The target is acyl carrier protein from an unclassified Pseudomonas.

Target sequence: MNATPLAVIADYFLREPNELLPHLHLIDDLGADSLEILEITEALNERLGIDIPERQLAHIRTVGELCALAHSQIR

Starting minibinder: SEESTMAEIDLQLAKLFRALAQRSGVPSRETRELYKEVNREFNRTDFDQALAFLDWAQDLVEEKFAGEPGGIAELIRDVFDALRDMVRAN

Backbone model:
Amino acid sequence: MNATPLAVIADYFLREPNELLPHLHLIDDLGADSLEILEITEALNERLGIDIPERQLAHIRTVGELCALAHSQIR
Amino acid sequence: SEESTMAEIDLQLAKLFRALAQRSGVPSRETRELYKEVNREFNRTDFDQALAFLDWAQDLVEEKFAGEPGGIAELIRDVFDALRDMVRAN
């Protein structure tokens, strides 16, 4: 359990964590669609042992926002 | 609100395609390519066009998964019915 939310997201996009700046938009800047965002969320849940509420994803636009949501679920 | 409804449709379509990729015998790559086509059209759809879009999308998905066993047809129908209910309630 050494992964951070940022590291999981970066791995999905095949990038280094320092390339994924928190203001980057998941859709507009990184080219994700909503299905890919669900997949990233599933990877976050699995790798971090958390349970991100999927209804909150409709409000998430940026890397930083997804990281913050994931962090809120970590004990 | 109309914006909130469209955002919820977006999420539910993504969830439907996730379920189709997990439960059907259609190759996952083909399911994802269909999703991309549906999603591209969704992104061009405003609220006034939502019901027409849902009818079109349902026909496309039902045609792709027509040969699948089990409850795939029921899943598709139930999701699209719920989405239309959401639009009509707004």

All structures here are computer models, and every effect on binding is predicted from their interfaces rather than measured.

## Design 1: A14V and Q22A

Problem: On the binder's first helix, A14 rests against target S34 and L35, while Q22 has no lasting contact. What do A14V and Q22A do?

Solution: The design is a poorer predicted binder than the start, which remains the running best. No reliable binding pose emerges. Branched valine may crowd a spot that suits alanine, though the edits cannot be judged separately.

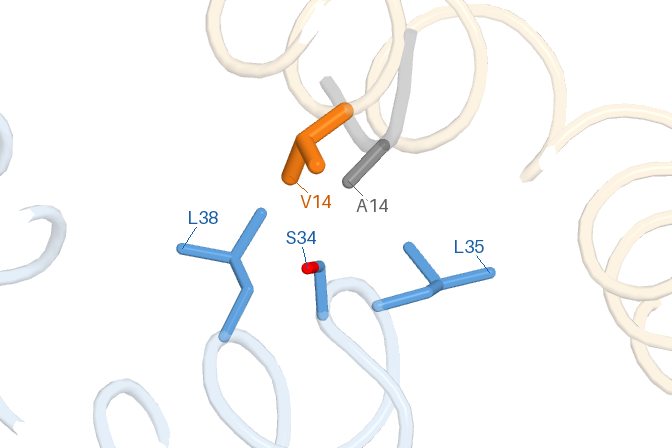
A14V beside target S34, L35 and L38, with the old side chain gray, the new one orange and target residues blue. Here and below, any dashes link polar atoms that lie close in one sampled model; the text goes by what most predictions agree on, which may be fewer bonds.

## Design 2: Q22T and Y35H

Problem: Binder Y35, on the second helix, lies against target D33 and L35 and hydrogen-bonds to the L35 backbone. How does Y35H fare alongside Q22T, at a position without contacts?

Solution: It comes out behind in the prediction, and its placement is uncertain. Histidine may be too short to replace tyrosine's packing and hydrogen bond, but Q22T could contribute.

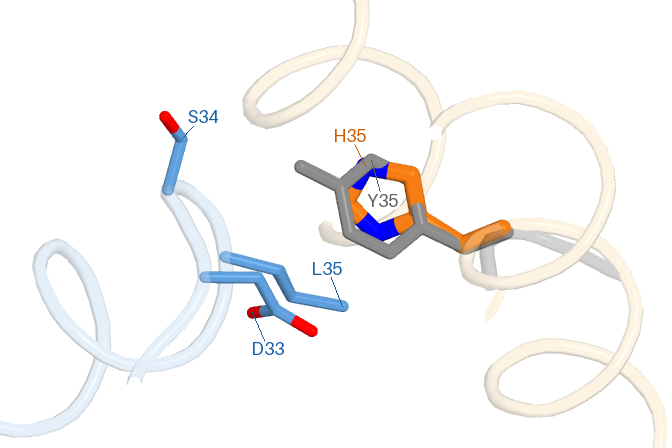
Y35H, overlaid on the earlier design's pose, with target D33, S34 and L35.

## Design 3: Q22E

Problem: Binder Q22 holds no steady partner on the target. What follows from giving it a negative charge with Q22E?

Solution: Predicted binding is about the same, and Q22 stays. The glutamate sits near the like charge of target E42, apparently at little cost.

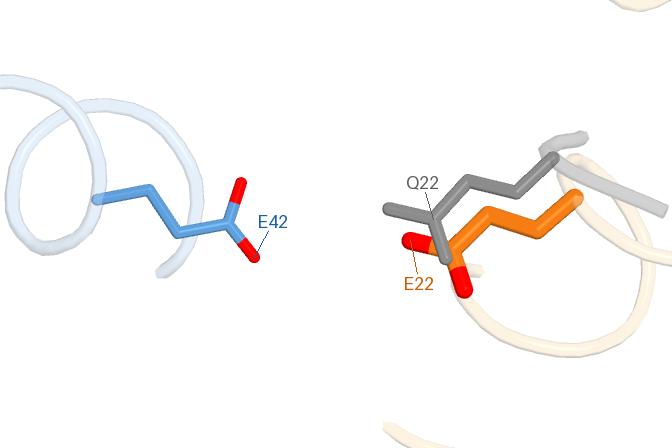
Q22E near target E42.

## Design 4: V61I

Problem: V61, on the binder's third helix, does not engage the target. Does V61I matter?

Solution: The prediction hardly moves, so V61 is retained. Isoleucine makes no contact either, as expected for a modest change away from the interface.

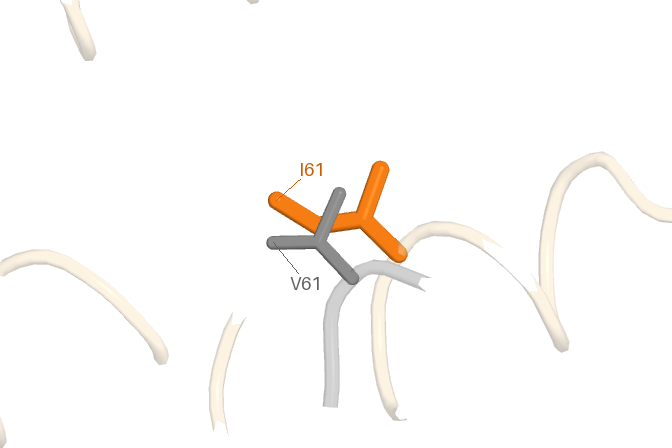
V61I, with no target residue near enough to draw.

## Design 5: Q12D

Problem: Q12 is on the binder's first helix but has no consistent target contact. What is the effect of Q12D?

Solution: This is a far better predicted binder and becomes the running best. D12 has no steady contact of its own, although neighboring binder L11 now packs against target L38. The helix may settle differently, but the contacts do not fully explain so large a gain.

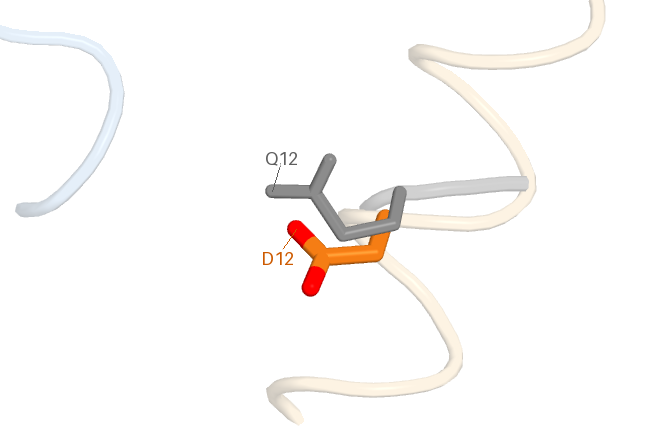
Q12D, with no target residue within drawing range.

## Design 6: A14I and Y35G

Problem: Binder A14 and Y35 both touch target L35, with A14 also meeting S34 and Y35 meeting D33. What happens with A14I and Y35G?

Solution: The pair is predicted to destabilize the complex greatly, and no convincing pose is found. Isoleucine may crowd the target, while glycine removes the aromatic ring and tends to loosen helices. Either could be responsible.

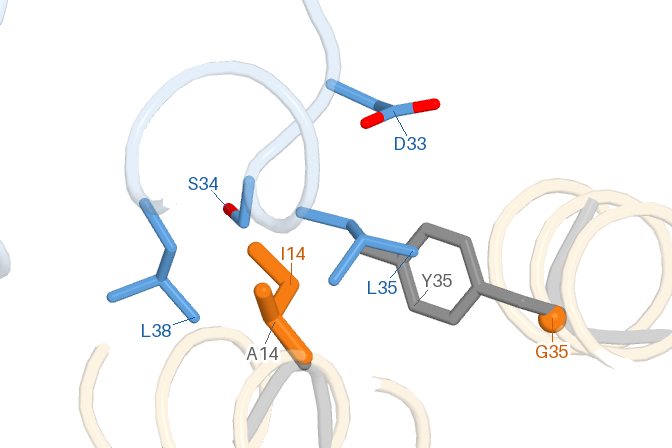
A14I and Y35G, superimposed on the earlier pose, with target D33, S34, L35 and L38.

## Design 7: D10Q and R32H

Problem: On the first helix, binder D10 hydrogen-bonds to target S34. On the second, R32 leans on target L35 and forms a salt bridge with E39. How do D10Q and R32H compare?

Solution: They come out far behind in the prediction, with no dependable pose. Histidine lacks arginine's reach and is mostly neutral, and glutamine may fit the serine less well than aspartate. Their shares of the loss are unknown.

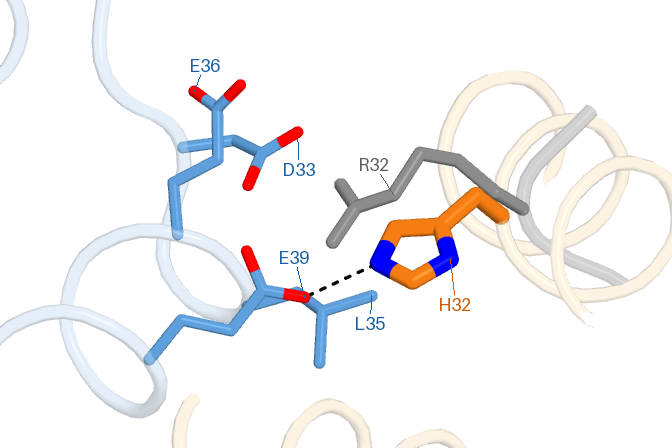
R32H with target D33, L35, E36 and E39.

## Design 8: A7M and Q22H

Problem: A7, early in the binder's first helix, only grazes target A58, and Q22 has no partner. What do A7M and Q22H bring?

Solution: The result is a much poorer predicted binder. M7 packs against target A58 and H22 makes no lasting contact, which leaves the drop unexplained. An added contact need not improve a design.

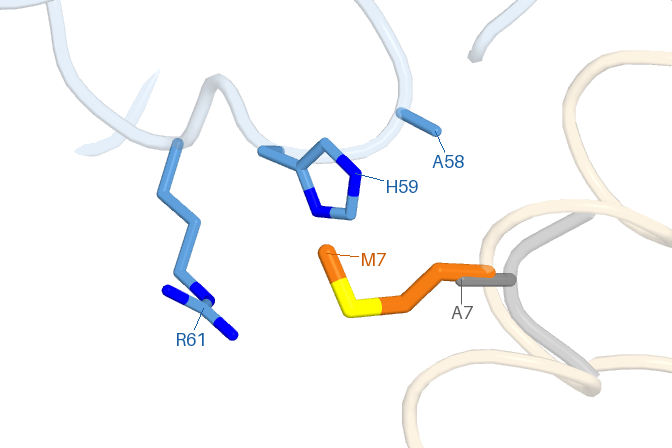
A7M beside target A58, H59 and R61.

## Design 9: K15L and E41R

Problem: Binder K15, on the first helix, lies against target E54 and forms a salt bridge with it. E41, on the second, has no stable contact. What comes of K15L with E41R?

Solution: The design comes out ahead in the prediction, and both edits enter the running best. L15 packs on target L38, which binder L11 no longer does, and binder E8 and D12 gain salt bridges to target R55. Leucine plausibly suits this hydrophobic spot. R41 has no steady partner, but its charge may suit the acidic target, so neither edit earns sole credit.

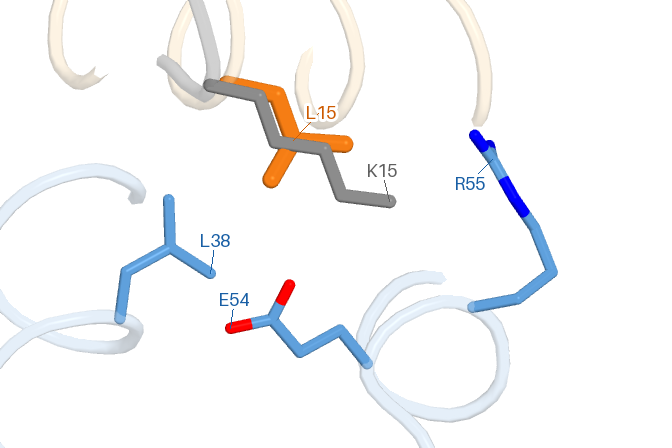
K15L with target L38, E54 and R55.

## Design 10: R18N and Y35A

Problem: Binder R18 reaches from the first helix to form salt bridges with target E42 and E54, while Y35 sits against target D33 and L35. What do R18N and Y35A change?

Solution: Predicted binding falls far behind the running best, and the binder cannot be placed with confidence. Losing the positive charge, the aromatic ring or both is the likely cause.

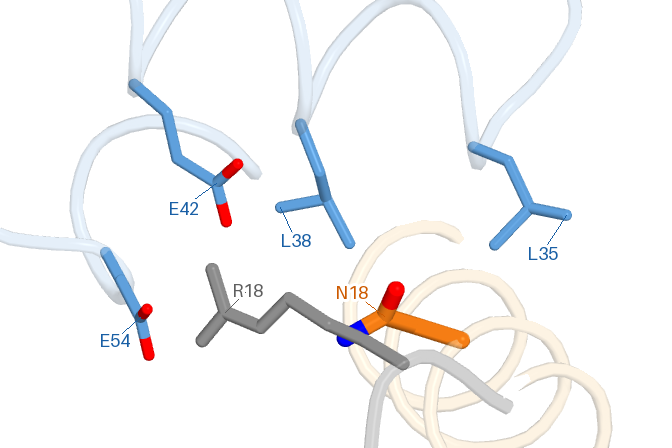
R18N with target L35, L38, E42 and E54.

## Design 11: R32K and K36Y

Problem: Binder R32 touches target L35 and pairs with E39. A turn further along, K36 only brushes target D33 in the current model. How do R32K and K36Y fare?

Solution: Together they are predicted to destabilize the complex substantially. Yet K32 keeps arginine's partners, and Y36 still brushes D33, so the contacts offer no clear reason. Less positive charge near the acidic surface is one possibility.

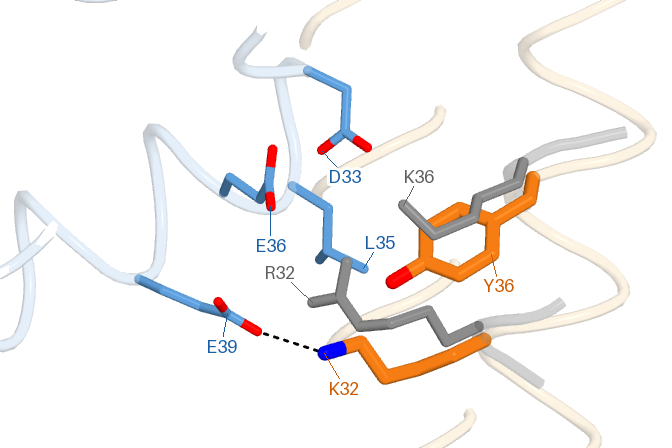
R32K and K36Y with target D33, L35, E36 and E39.

## Design 12: R18Q

Problem: Binder R18 pairs with target E42 and E54. What does R18Q do by itself?

Solution: It gives a far poorer predicted binder. Q18 packs against target L38, but the salt bridges are gone. This lone edit suggests that the acidic patch calls for a long, positively charged side chain.

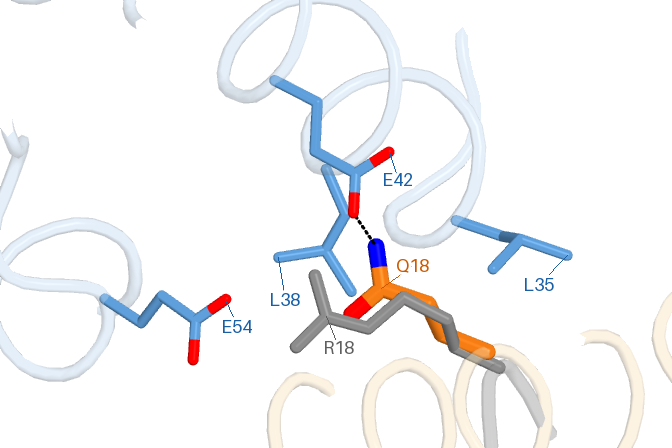
R18Q with target L35, L38, E42 and E54.

## Design 13: N43R

Problem: N43, on the binder's second helix, makes no regular contact with the target. What about N43R?

Solution: The edit is predicted to stabilize the complex and joins the running best. R43 just skims target I27, too lightly to explain the gain. Longer-range attraction to the acidic target may be involved.

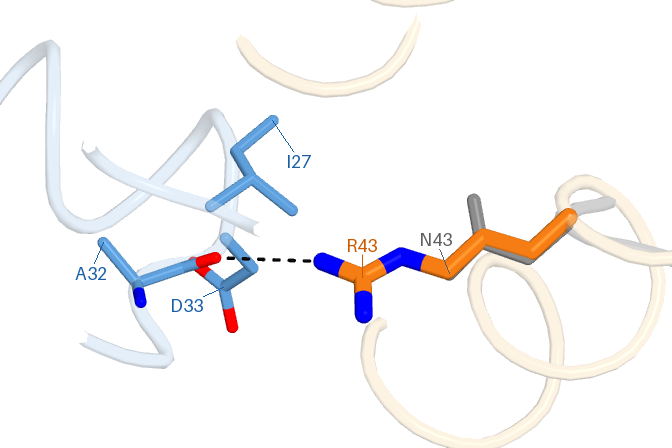
N43R near target I27, A32 and D33.

## Design 14: Q49E

Problem: Q49, on the binder's third helix, has no target partner. Does Q49E make a difference?

Solution: The design is about level in the prediction and is not carried forward. E49 also stays clear of the target, perhaps too distant for its charge to count.

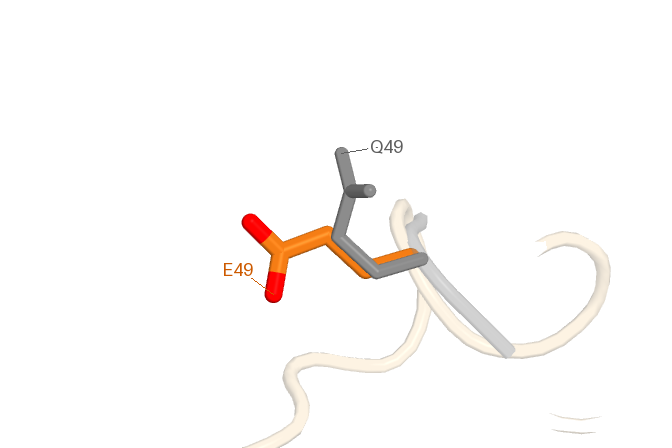
Q49E, with no target residue close enough to show.

## Design 15: A7Y and A14I

Problem: Binder A7 lightly touches target A58, and A14 nestles against target S34 and L35. What follows from A7Y and A14I?

Solution: This is a much poorer predicted binder, without a trustworthy pose. Bulk at either position could hold the first helix away from the target. Every enlargement tried at these alanines has lost ground, though always alongside another edit.

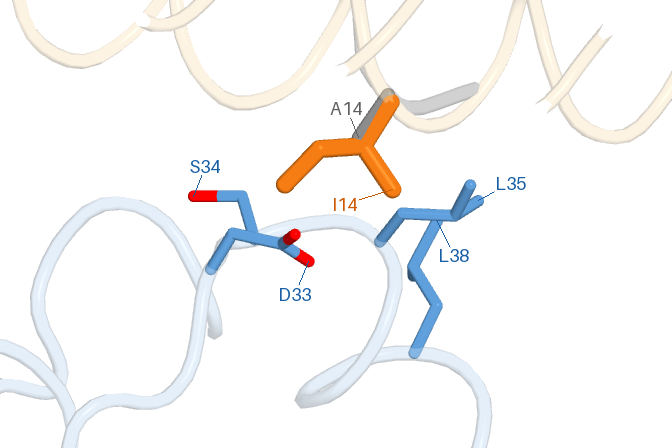
A14I, laid over the earlier design's pose, with target D33, S34, L35 and L38.

## Design 16: L11A

Problem: Binder L11, on the first helix, now packs against target R55 and A58. What is the effect of L11A?

Solution: The design comes out far behind in the prediction. A11 scarcely reaches A58, binder E8 and D12 lose their salt bridges to target R55, and binder A14 loses contact with target L35. Binder R18 picks up packing on target L38, without making up the loss. Leucine's bulk probably seats the helix so that its neighbors meet their partners.

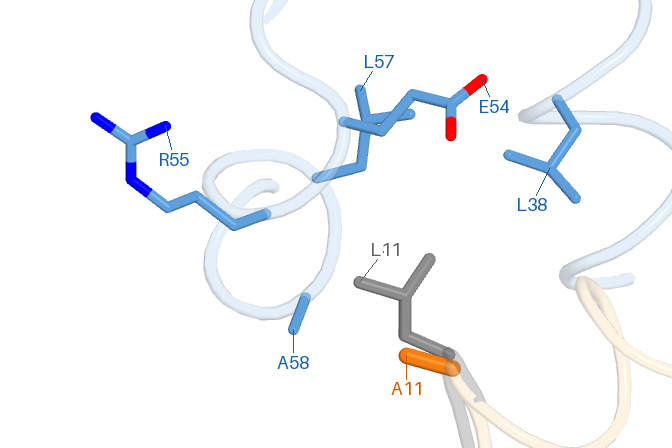
L11A with target L38, E54, R55, L57 and A58.

## Design 17: E8W and R18K

Problem: Binder E8 forms a salt bridge with target R55, and R18 does so with target E42 and E54. How do E8W and R18K fare?

Solution: They are predicted to destabilize the complex. W8 trades its salt bridge for packing on target R55, A58 and H59. K18 keeps E54 but loses E42, and binder R32 no longer packs on target L35. The lost charge pairs may outweigh the new packing, though neither edit is isolated.

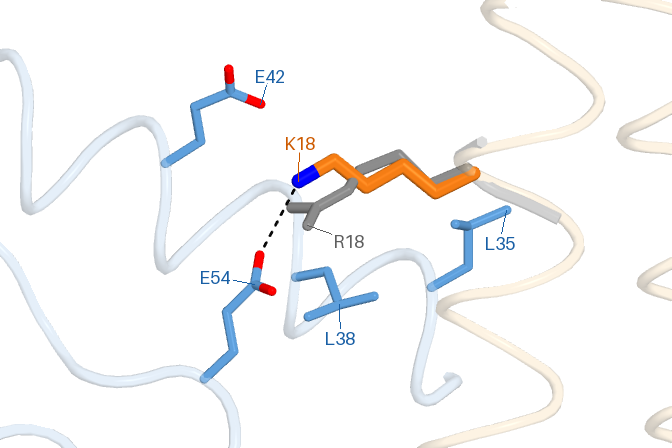
R18K with target L35, L38, E42 and E54.

## Design 18: L15M

Problem: Binder L15 rests on target L38. What does L15M do?

Solution: Predicted binding is essentially unchanged, and leucine stays. M15 packs against target L38 and E54, and binder R18 also meets L38, while binder K36 loses a salt bridge to target D33. Either hydrophobic side chain seems to serve here.

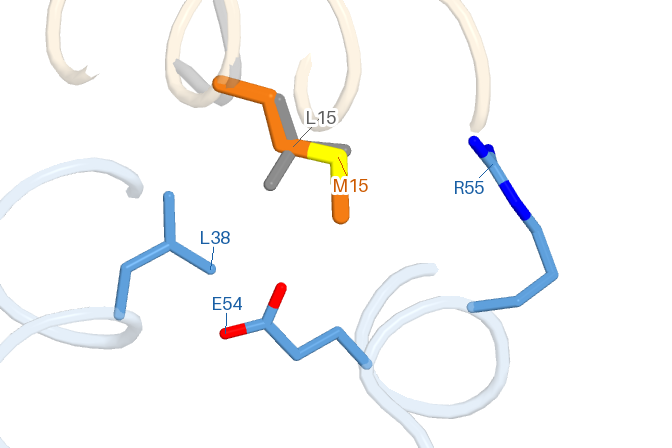
L15M with target L38, E54 and R55.

## What the target wants

The best design overall is design 13, which carries Q12D, K15L, E41R and N43R. It is a far better predicted binder than the start, with a confidently modelled interface.

Final sequence: SEESTMAEIDLDLALLFRALAQRSGVPSRETRELYKEVNRRFRRTDFDQALAFLDWAQDLVEEKFAGEPGGIAELIRDVFDALRDMVRAN

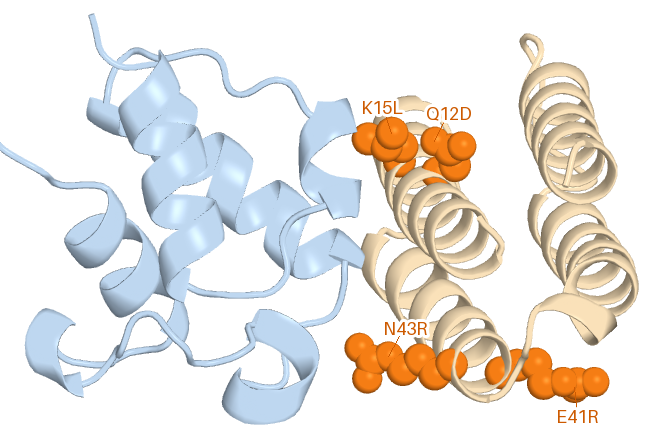
The final complex, with the target pale blue, the binder pale orange and side chains changed from the start as orange spheres.

The predictions favor a hydrophobic center on the binder's first helix: leucine at 11 against target R55 and A58, leucine or methionine at 15 against target L38, and a small alanine at 14 against target S34 and L35. Around it they favor complementary polar groups, with binder E8 and D12 facing target R55, binder D10 bonding to target S34, and binder R18 spanning target E42 and E54.

On the second helix, the favored design keeps Y35 against target D33 and L35, R32 paired with target E39, and K36 paired with target D33. Added positive charge at binder position 43, and possibly 41, is also favored, despite little direct contact.

The clearest predicted penalties come from shrinking binder L11 or replacing R18 with neutral glutamine. Paired edits also caution against enlarging binder A7 or A14, trimming Y35, or replacing E8, D10, R32 or K36, although the individual cost of each remains uncertain.